Scientist: How does a nanobody grip strands where charged and hydrophobic side chains lie side by side? The target is a DUF2442 domain-containing protein from Thiotrichaceae.

Target: MNSAVNTPWVKPVKVVAHKNYHLDVVMEDEREFCLDLSGLINRRQIFWRLKNSHYFKQVNIDPLGGLCWPEGEDISPEKILHYVVT

Starting nanobody: QVQLVESGGGLVQAGGSLRLSCAVSGRNADAYPVGWFRQAPGKEREFVATIGHFLGRTLYADSVKGRFTISRDTAKNMVFLQMNSLKIEDTALYYCAVGLGYYPSPEEYLSAVLYWGQGTQVTVSS

Here is the predicted structure of the unmutated complex.
């Protein structure tokens, strides 16, 4: 019996904020993506602090591989790549 | 929308050099990795090289390693392909393309292309 579905998580290892609510991320497997969070920030009132560019730049990676900000805003690890610029 | 304009193609003798340019414009033009692909008559389009927009890492097809160099001028939103030691086998229509992200494997880039240029012809003669 094998558990064929347990694909290892690929976590971000680096995140840097850029203009227009964009983030650059590097993943454990060396992939790089640009994320656009403008839709999330405009749609969800709980992200109101992220509209301030100095605060937005304070993004970090939490121990579970999510993105987080100092006052508790977060993006779940499994949703990060949903925001890739297309 | 992103727009891509290639230039610099032409006729060159084997052993010679050419430099291709790709001008990238439009919304989020600086957010994408940029790659070069080529298509010879009767063959499938193939990956040549890519350069990431964030860390500037590069990746090359084995057939061009050591002969071709990709580079980026971020201030001008330009990407270049310096092609040295050209071979008859390098004859192809060369396309600039932007992709979804930087990948460490060339095999993923063709399926990850978002926008293509119209191409510039490179012809290498003996």
């Amino acid at each position: 019996m094998n558990s064929a579905v347990n694909t290892p998580w690929v976590k971000p290892v680096k995140v840097v904020a850029h203009k227009n609510y964009h983030l650059d991320v590097v993943m454990e497997d060396e992939r790089e993506f640009c994320l656009d969070l403008s839709g999330l920030i405009n749609r969800r009132q709980i992200f109101w602090r992220l509209k301030n560019s100095h605060y937005f730049k304070q993004v970090n990676i939490d121990p579970l591989g999510g993105l987080c900000w100092p006052e508790g805003e977060d993006i779940s690890p499994e949703k990060i790549l949903h925001y890739v610029v297309t | 929308q992103v727009q891509l304009v290639e230039s610099g193609g032409g006729l060159v003798q084997a052993g010679g050099s050419l430099r291709l340019s790709c001008a990238v414009s439009g919304r989020n033009a600086d957010a994408y990795p940029v790659g070069w692909f080529r298509q010879a008559p009767g063959k499938e389009r193939e990956f040549v090289a890519t350069i990431g927009h964030f860390l500037g890492r590069t990746l090359y097809a084995d057939s061009v390693k050591g002969r071709f160099t990709i580079s980026r001028d971020t201030a001008k939103n330009m990407v270049f392909l310096q092609m040295n030691s050209l071979k008859i086998e390098d004859t192809a229509l060369y396309y600039c393309a932007v992709g979804l992200g930087y990948y460490p494997s060339p095999e993923e880039y063709l399926s990850a292309v978002l926008y293509w240029g119209q191409g510039t012809q490179v012809t290498v003669s003996s």

Colleague: It has to cover the greasy parts without stranding the charges. Every structure and binding effect here is computed, not measured. Numbering runs sequentially along each chain, not by an antibody scheme. Each variant mutates the baseline, the best nanobody so far, and is compared with it.

Scientist: What does p.Tyr32Trp/p.Leu100Pro do?

Colleague: Predicted affinity is lower. In CDR1, Trp32 keeps target Val85 and adds Thr86, but in CDR3, Pro100 only grazes target Val84, where leucine packs. Lost packing or a constrained loop may outweigh the gain.

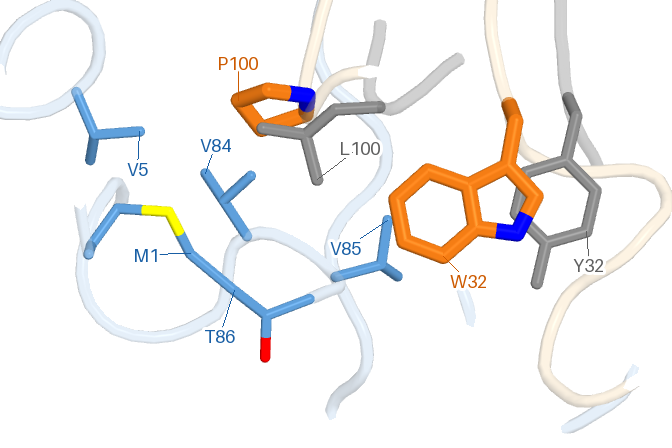
p.Tyr32Trp/p.Leu100Pro near target Val84, Val85 and Thr86, with old side chains gray, new ones orange and target residues blue. Only one of the repeated predictions is pictured each time, with dashes for its possible hydrogen bonds; a bond that most other predictions lack is treated as absent in the text.

Scientist: And p.Asn28Asp/p.Leu100Phe/p.Tyr102Leu?

Colleague: It is a far poorer predicted binder, with no reliable pose. In the baseline, binder Asn28 hydrogen-bonds to target His22, and binder Tyr102 pairs backbones with target Glu32. Which mutation hurts is unclear.

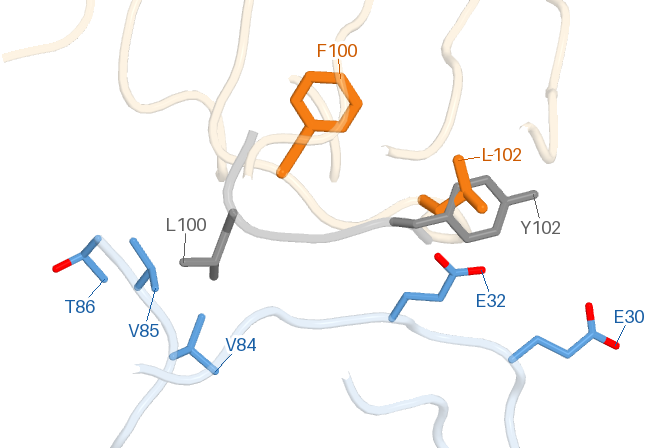
p.Leu100Phe/p.Tyr102Leu overlaid on the baseline pose, near target Glu32 and Val84.

Scientist: What about p.Tyr32Phe/p.Tyr102Trp?

Colleague: The pair is predicted to be beneficial and enters the baseline. Phe32 sheds a hydroxyl and lies against target Thr86 as well as Val85, while Trp102 preserves the backbone bond and packing with target Glu32. Either ring might fit more snugly.

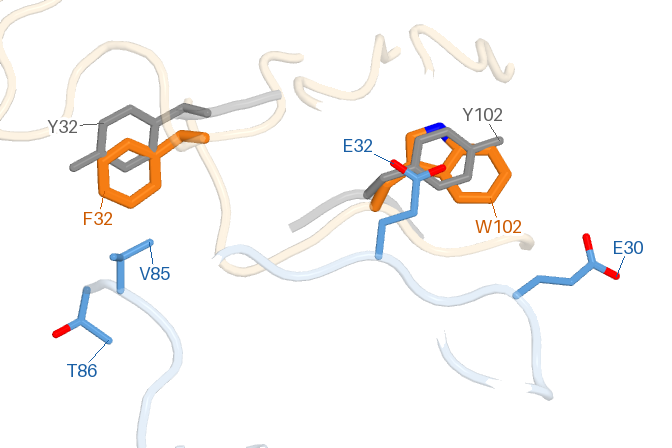
p.Tyr32Phe/p.Tyr102Trp beside target Glu32, Val85 and Thr86.

Scientist: How does p.Gly101Ile/p.Pro104Leu fare?

Colleague: Predicted affinity is much lower, and the pose is uncertain. Binder Gly101 normally skims target Glu32 and Phe33, and binder Pro104 rests on target Glu30. Glycine and proline have unusual backbone preferences, so replacing them may reshape CDR3.

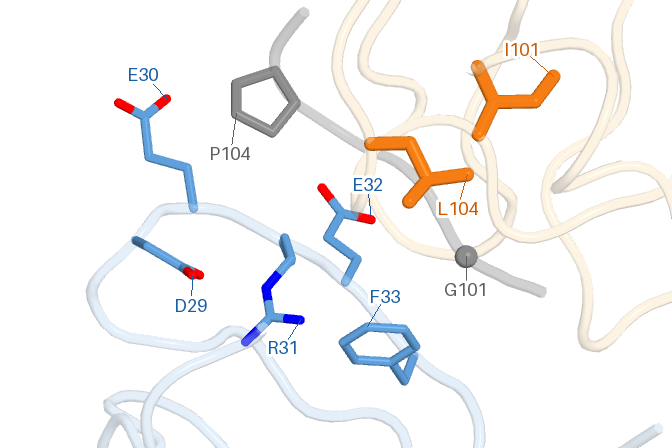
p.Gly101Ile/p.Pro104Leu overlaid on the baseline pose, near target Glu30 and Phe33.

Scientist: And p.Asp30Ile/p.Phe54Asn?

Colleague: That is predicted to be strongly deleterious, leaving no dependable pose. Binder Asp30 hardly reaches target Lys19, whereas Phe54 in CDR2 covers target Lys14, Val16, Asp24 and Val26. Trading that ring for a small amide is the likelier problem.

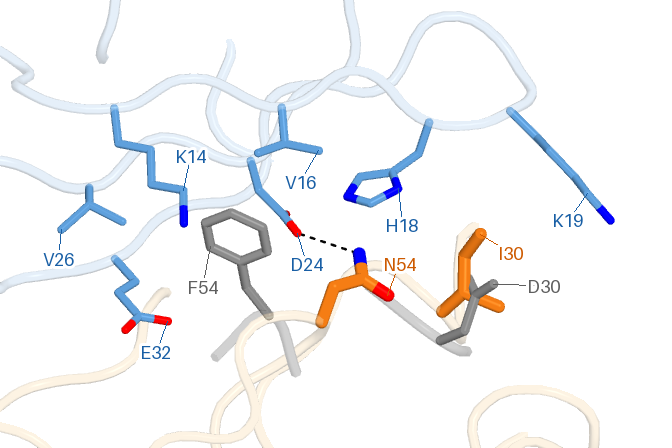
p.Asp30Ile/p.Phe54Asn near target Val16, Lys19 and Val26.

Scientist: What happens with p.Tyr103Gln/p.Pro104Ala?

Colleague: It gives a much poorer predicted binder that cannot be placed confidently. The tyrosine lying on target Arg31 and Phe33 goes, along with the proline on target Glu30, plausibly costing both packing and rigidity.

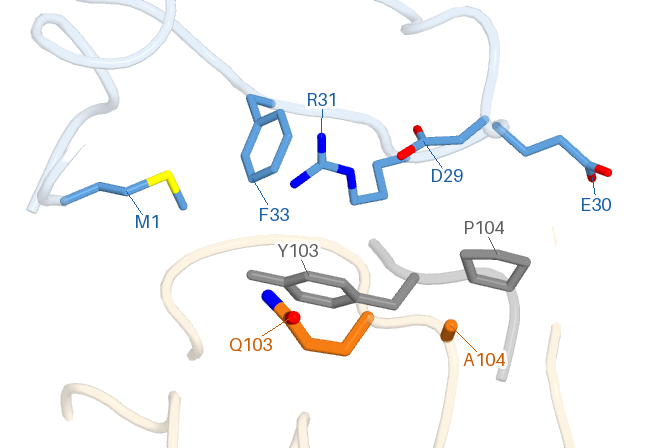
p.Tyr103Gln/p.Pro104Ala overlaid on the baseline pose, near target Glu30, Arg31 and Phe33.

Scientist: And p.Leu55Ser/p.Trp102Gln/p.Tyr103Asn?

Colleague: Predicted affinity is far lower, without a trustworthy pose. Binder Leu55 ordinarily covers target Val26 and Glu32. Replacing it and two CDR3 aromatics with polar residues probably removes too much packing surface.

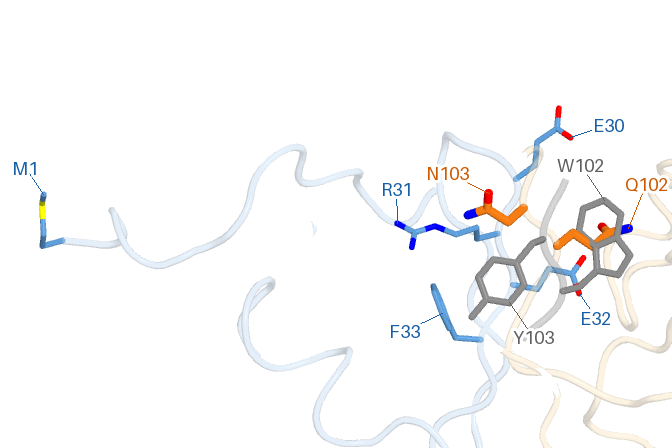
p.Trp102Gln/p.Tyr103Asn beside target Arg31, Glu32 and Phe33.

Scientist: What about p.Tyr103Leu/p.Leu114Met?

Colleague: It is predicted to be deleterious. Met114 keeps leucine's contact with target Thr86, but Leu103 holds only target Arg31 and loses Phe33. A flat ring may span those two better.

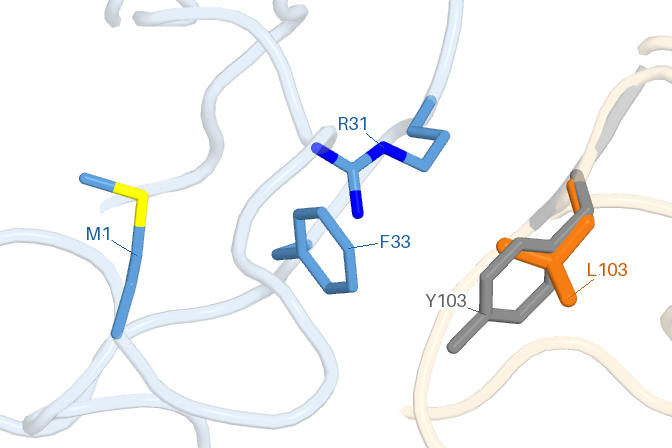
p.Tyr103Leu beside target Arg31 and Phe33.

Scientist: And p.Ala31Ser/p.Leu100Arg?

Colleague: Predicted affinity is higher, so both mutations carry forward. Ser31 sits on target Cys34, as alanine does. Leu100 makes only glancing contacts in the outgoing baseline, whereas Arg100 packs against target Val84. Its longer reach may help, though serine could contribute too.

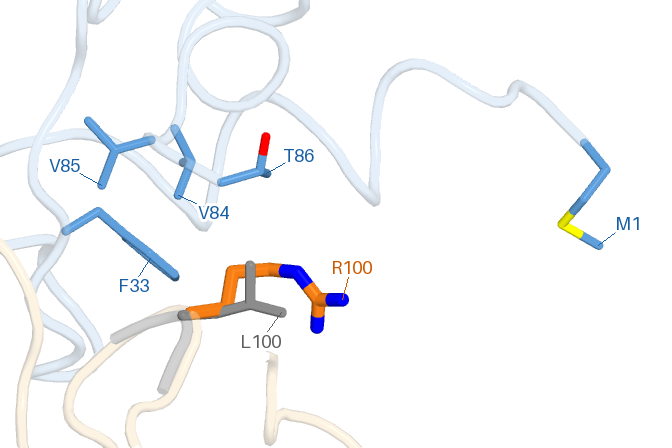
p.Leu100Arg near target Phe33 and Val84.

Scientist: How does p.Phe54Tyr/p.Tyr103Met compare?

Colleague: It is a poorer predicted binder. Tyr54 adds a hydrogen bond to target Lys14, and Met103 retains target Arg31 and Phe33. Binder Arg57 loses its packing against target Glu32, but otherwise the contacts explain little.

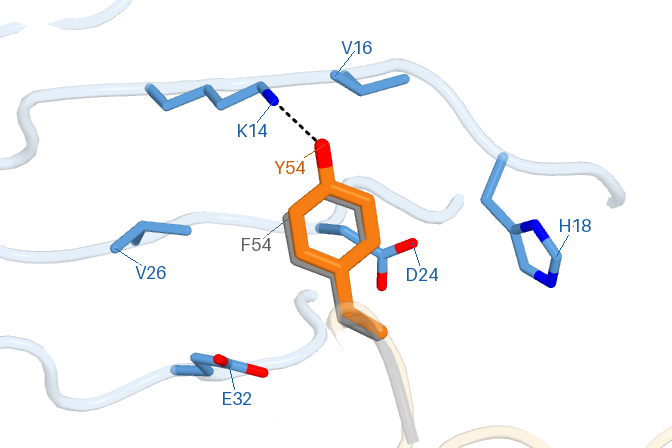
p.Phe54Tyr among target Lys14, Val16, Asp24 and Val26.

Scientist: And p.Trp102Tyr/p.Leu110Arg?

Colleague: Predicted affinity is lower. Tyr102 engages target Glu32 just as tryptophan does, and neither residue at binder position 110 steadily touches the target, so the contacts offer no clear cause.

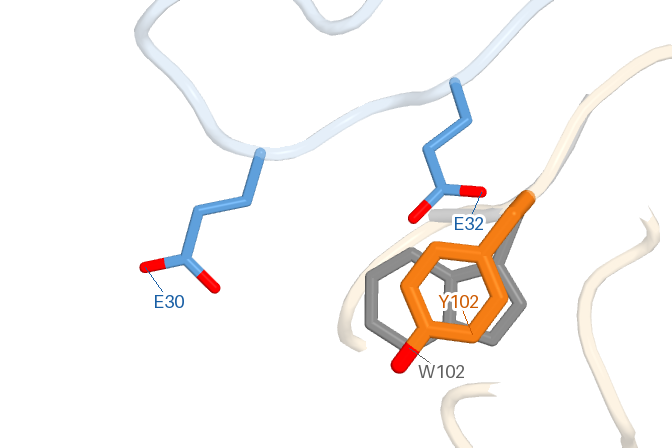
p.Trp102Tyr beside target Glu30 and Glu32.

Scientist: What does p.Arg27Pro/p.Phe54Leu do?

Colleague: It is predicted to be strongly deleterious. Leu54 keeps most of phenylalanine's partners but misses target Lys14. Pro27 gives up a faint touch on target Asp36, and binder Phe32 loses target Thoi86, so reduced coverage and an altered CDR1 are both plausible.

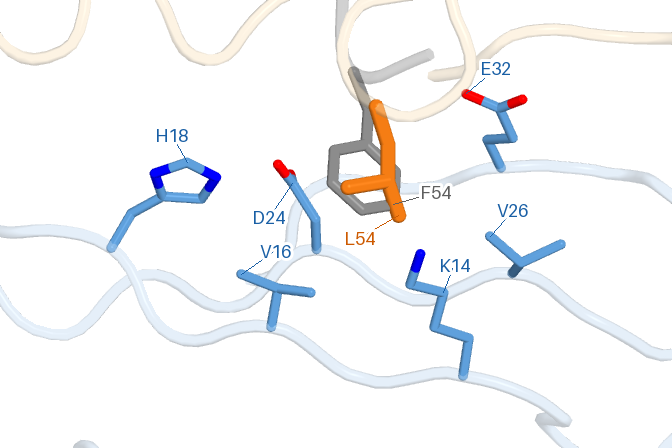
p.Phe54Leu near target Lys14, Val16 and Val26.

Scientist: And p.Ser31Thr/p.Phe54Trp?

Colleague: This is predicted to be roughly neutral, and the baseline stays. Thr31 adds target His22 to Cys34, and Trp54 adds target Val25 to phenylalanine's patch. There seems to be room for a larger ring, but more contact need not mean more benefit.

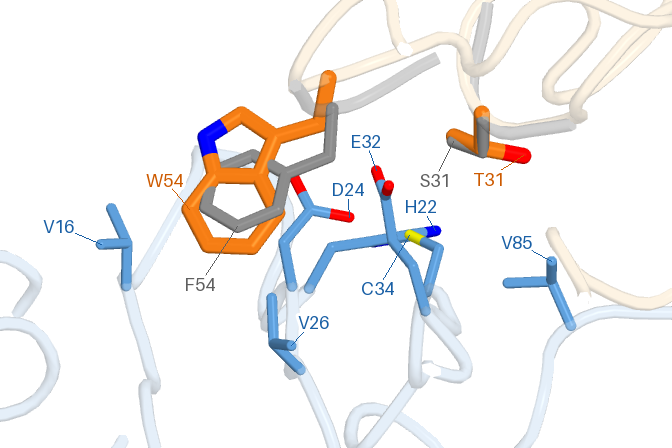
p.Ser31Thr/p.Phe54Trp near target Val16, His22, Val26 and Cys34.

Scientist: What about p.Asp30Ser/p.Trp102Tyr/p.Leu110Arg?

Colleague: That makes a poorer predicted binder. Binder positions 30 and 110 lack stable contacts before and after, and Tyr102 keeps its hold on target Glu32. The interface leaves this loss unexplained.

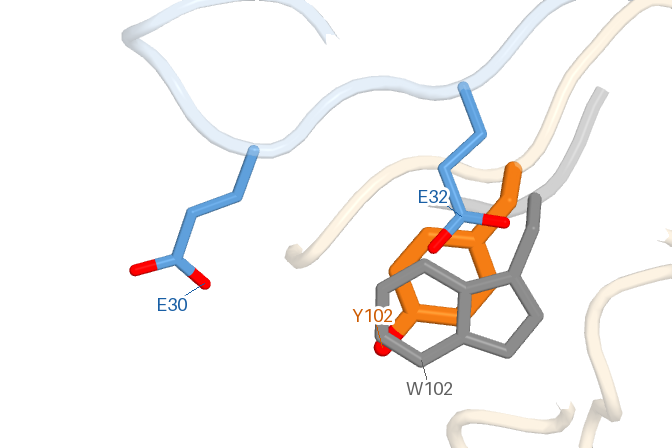
p.Trp102Tyr near target Glu30 and Glu32.

Scientist: And p.Gly101Tyr/p.Trp102Leu?

Colleague: Predicted affinity is much lower. Tyr101 now presses against target Arg31 and Phe33, and Leu102 keeps the backbone bond. Yet binder Phe54 leaves target Lys14, Val16 and Val26 for His18, suggesting that the altered CDR3 pushes CDR2 off its patch.

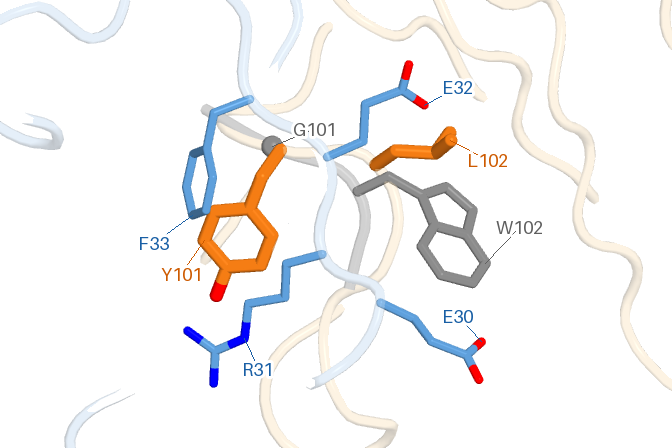
p.Gly101Tyr/p.Trp102Leu beside target Arg31, Glu32 and Phe33.

Scientist: How does p.Phe32Tyr/p.Arg100Leu/p.Trp102Tyr fare?

Colleague: It is a far poorer predicted binder, with no settled pose. These reversions may weaken packing along target Val84 to Thr86. Still, only Ser31 distinguishes this variant from the starting nanobody, so the lost pose is hard to explain.

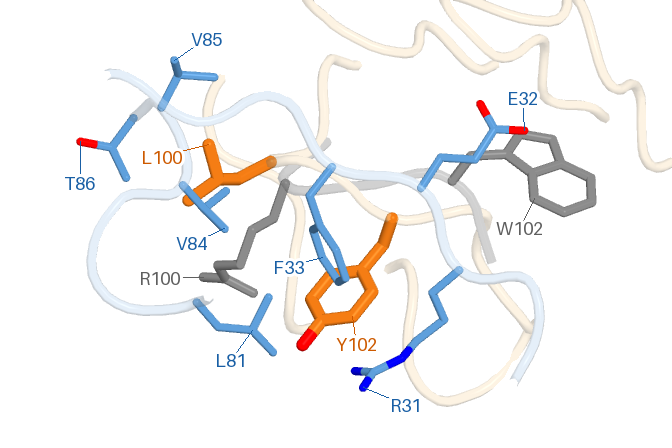
p.Arg100Leu/p.Trp102Tyr overlaid on the baseline pose, near target Glu32, Leu81 and Val84.

Scientist: And p.Arg57Glu/p.Gly101Ser?

Colleague: The pair is predicted to be strongly deleterious. Arg57 in CDR2 forms salt bridges with target Glu30 and Glu32 and hydrogen-bonds to the Glu30 backbone. Glutamate forfeits these and puts a negative charge near target Glu32, probably repelling it. Ser101 also settles against target Phe33, while binder Tyr103 loses that contact.

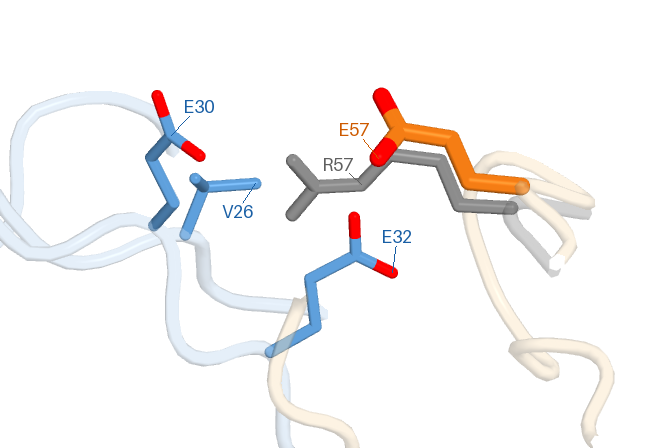
p.Arg57Glu beside target Glu30 and Glu32.

Scientist: What about p.Phe54Tyr/p.Tyr115Thr?

Colleague: Predicted affinity is far lower. Tyr54 again hydrogen-bonds to target Lys14, but Thr115 in CDR3 loses tyrosine's packing against target Thoi86. That loss may matter, or the new bond may not repay stripping water from the hydroxyl.

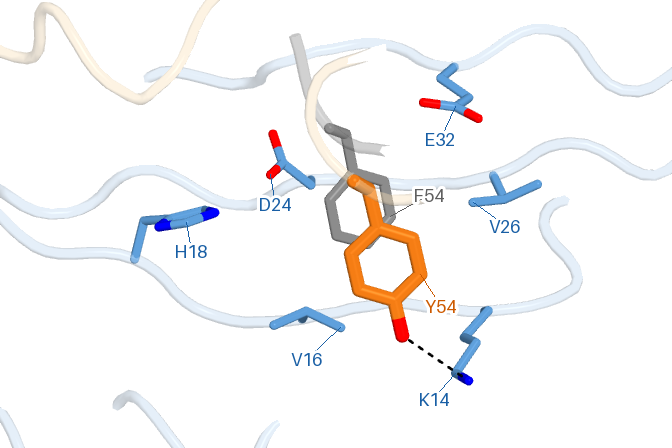
p.Phe54Tyr near target Lys14, Val16 and Asp24.

Scientist: And p.Asp30Ser/p.Gly99Phe/p.Trp102Tyr?

Colleague: It is a better predicted binder and becomes the baseline. Binder positions 30 and 99 have no steady target contact before or after, and Tyr102 retains target Glu32, so these contacts do not explain it. The mutations at 30 and 102 fare worse alongside p.Leu110Arg, so Phe99 may support CDR3, Arg110 may be harmful, or both.

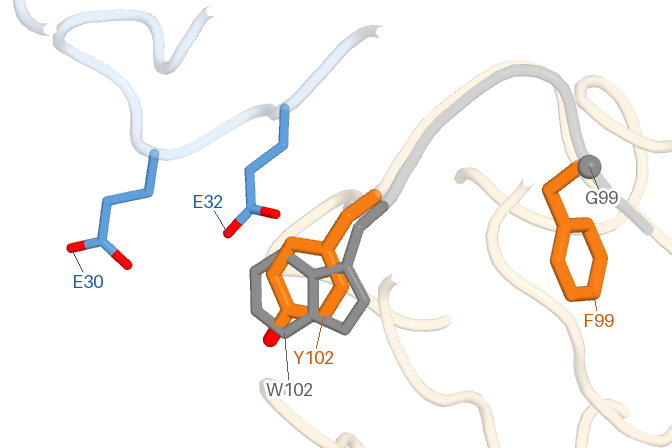
p.Gly99Phe/p.Trp102Tyr with target Glu30 and Glu32.

Scientist: Which design is best overall?

Colleague: This last one, with far higher predicted affinity than the start and a confidently modelled interface. It carries p.Asp30Ser/p.Ala31Ser/p.Tyr32Phe/p.Gly99Phe/p.Leu100Arg, with position 102 back to tyrosine.

Final nanobody: QVQLVESGGGLVQAGGSLRLSCAVSGRNASSFPVGWFRQAPGKEREFVATIGHFLGRTLYADSVKGRFTISRDTAKNMVFLQMNSLKIEDTALYYCAVFRGYYPSPEEYLSAVLYWGQGTQVTVSS

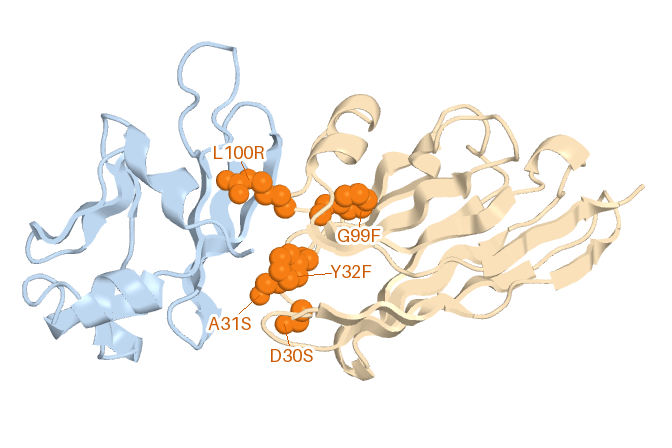
The final complex, with the target pale blue, the binder pale orange and side chains that differ from the start as orange spheres.

Scientist: So what does this target want from a binder?

Colleague: In CDR2, the predictions favor phenylalanine, or perhaps tryptophan, at 54 over target Val16 and Val26, and a positive Arg57 facing target Glu30 and Glu32. Binder His53 hydrogen-bonds to target Asp24. In CDR1, they favor Asn28 bonding to target His22, a small residue at 31 against target Cys34, and Phe32 on target Val85 and Thr86 (the threonine misspelled "Thoi86" above).

In CDR3, they favor Arg100, which in the final model packs against target Val84 and hydrogen-bonds to the Leu81 backbone. Then come Gly101, an aromatic at 102 pairing backbones with target Glu32, Tyr103 across target Arg31 and Phe33, and Pro104 on target Glu30. Binder Phe99 may help indirectly.

They disfavor a negative charge at binder position 57, smaller replacements for the interface aromatics, and bulk at 101. Since every variant combines mutations, each single-position preference remains an inference.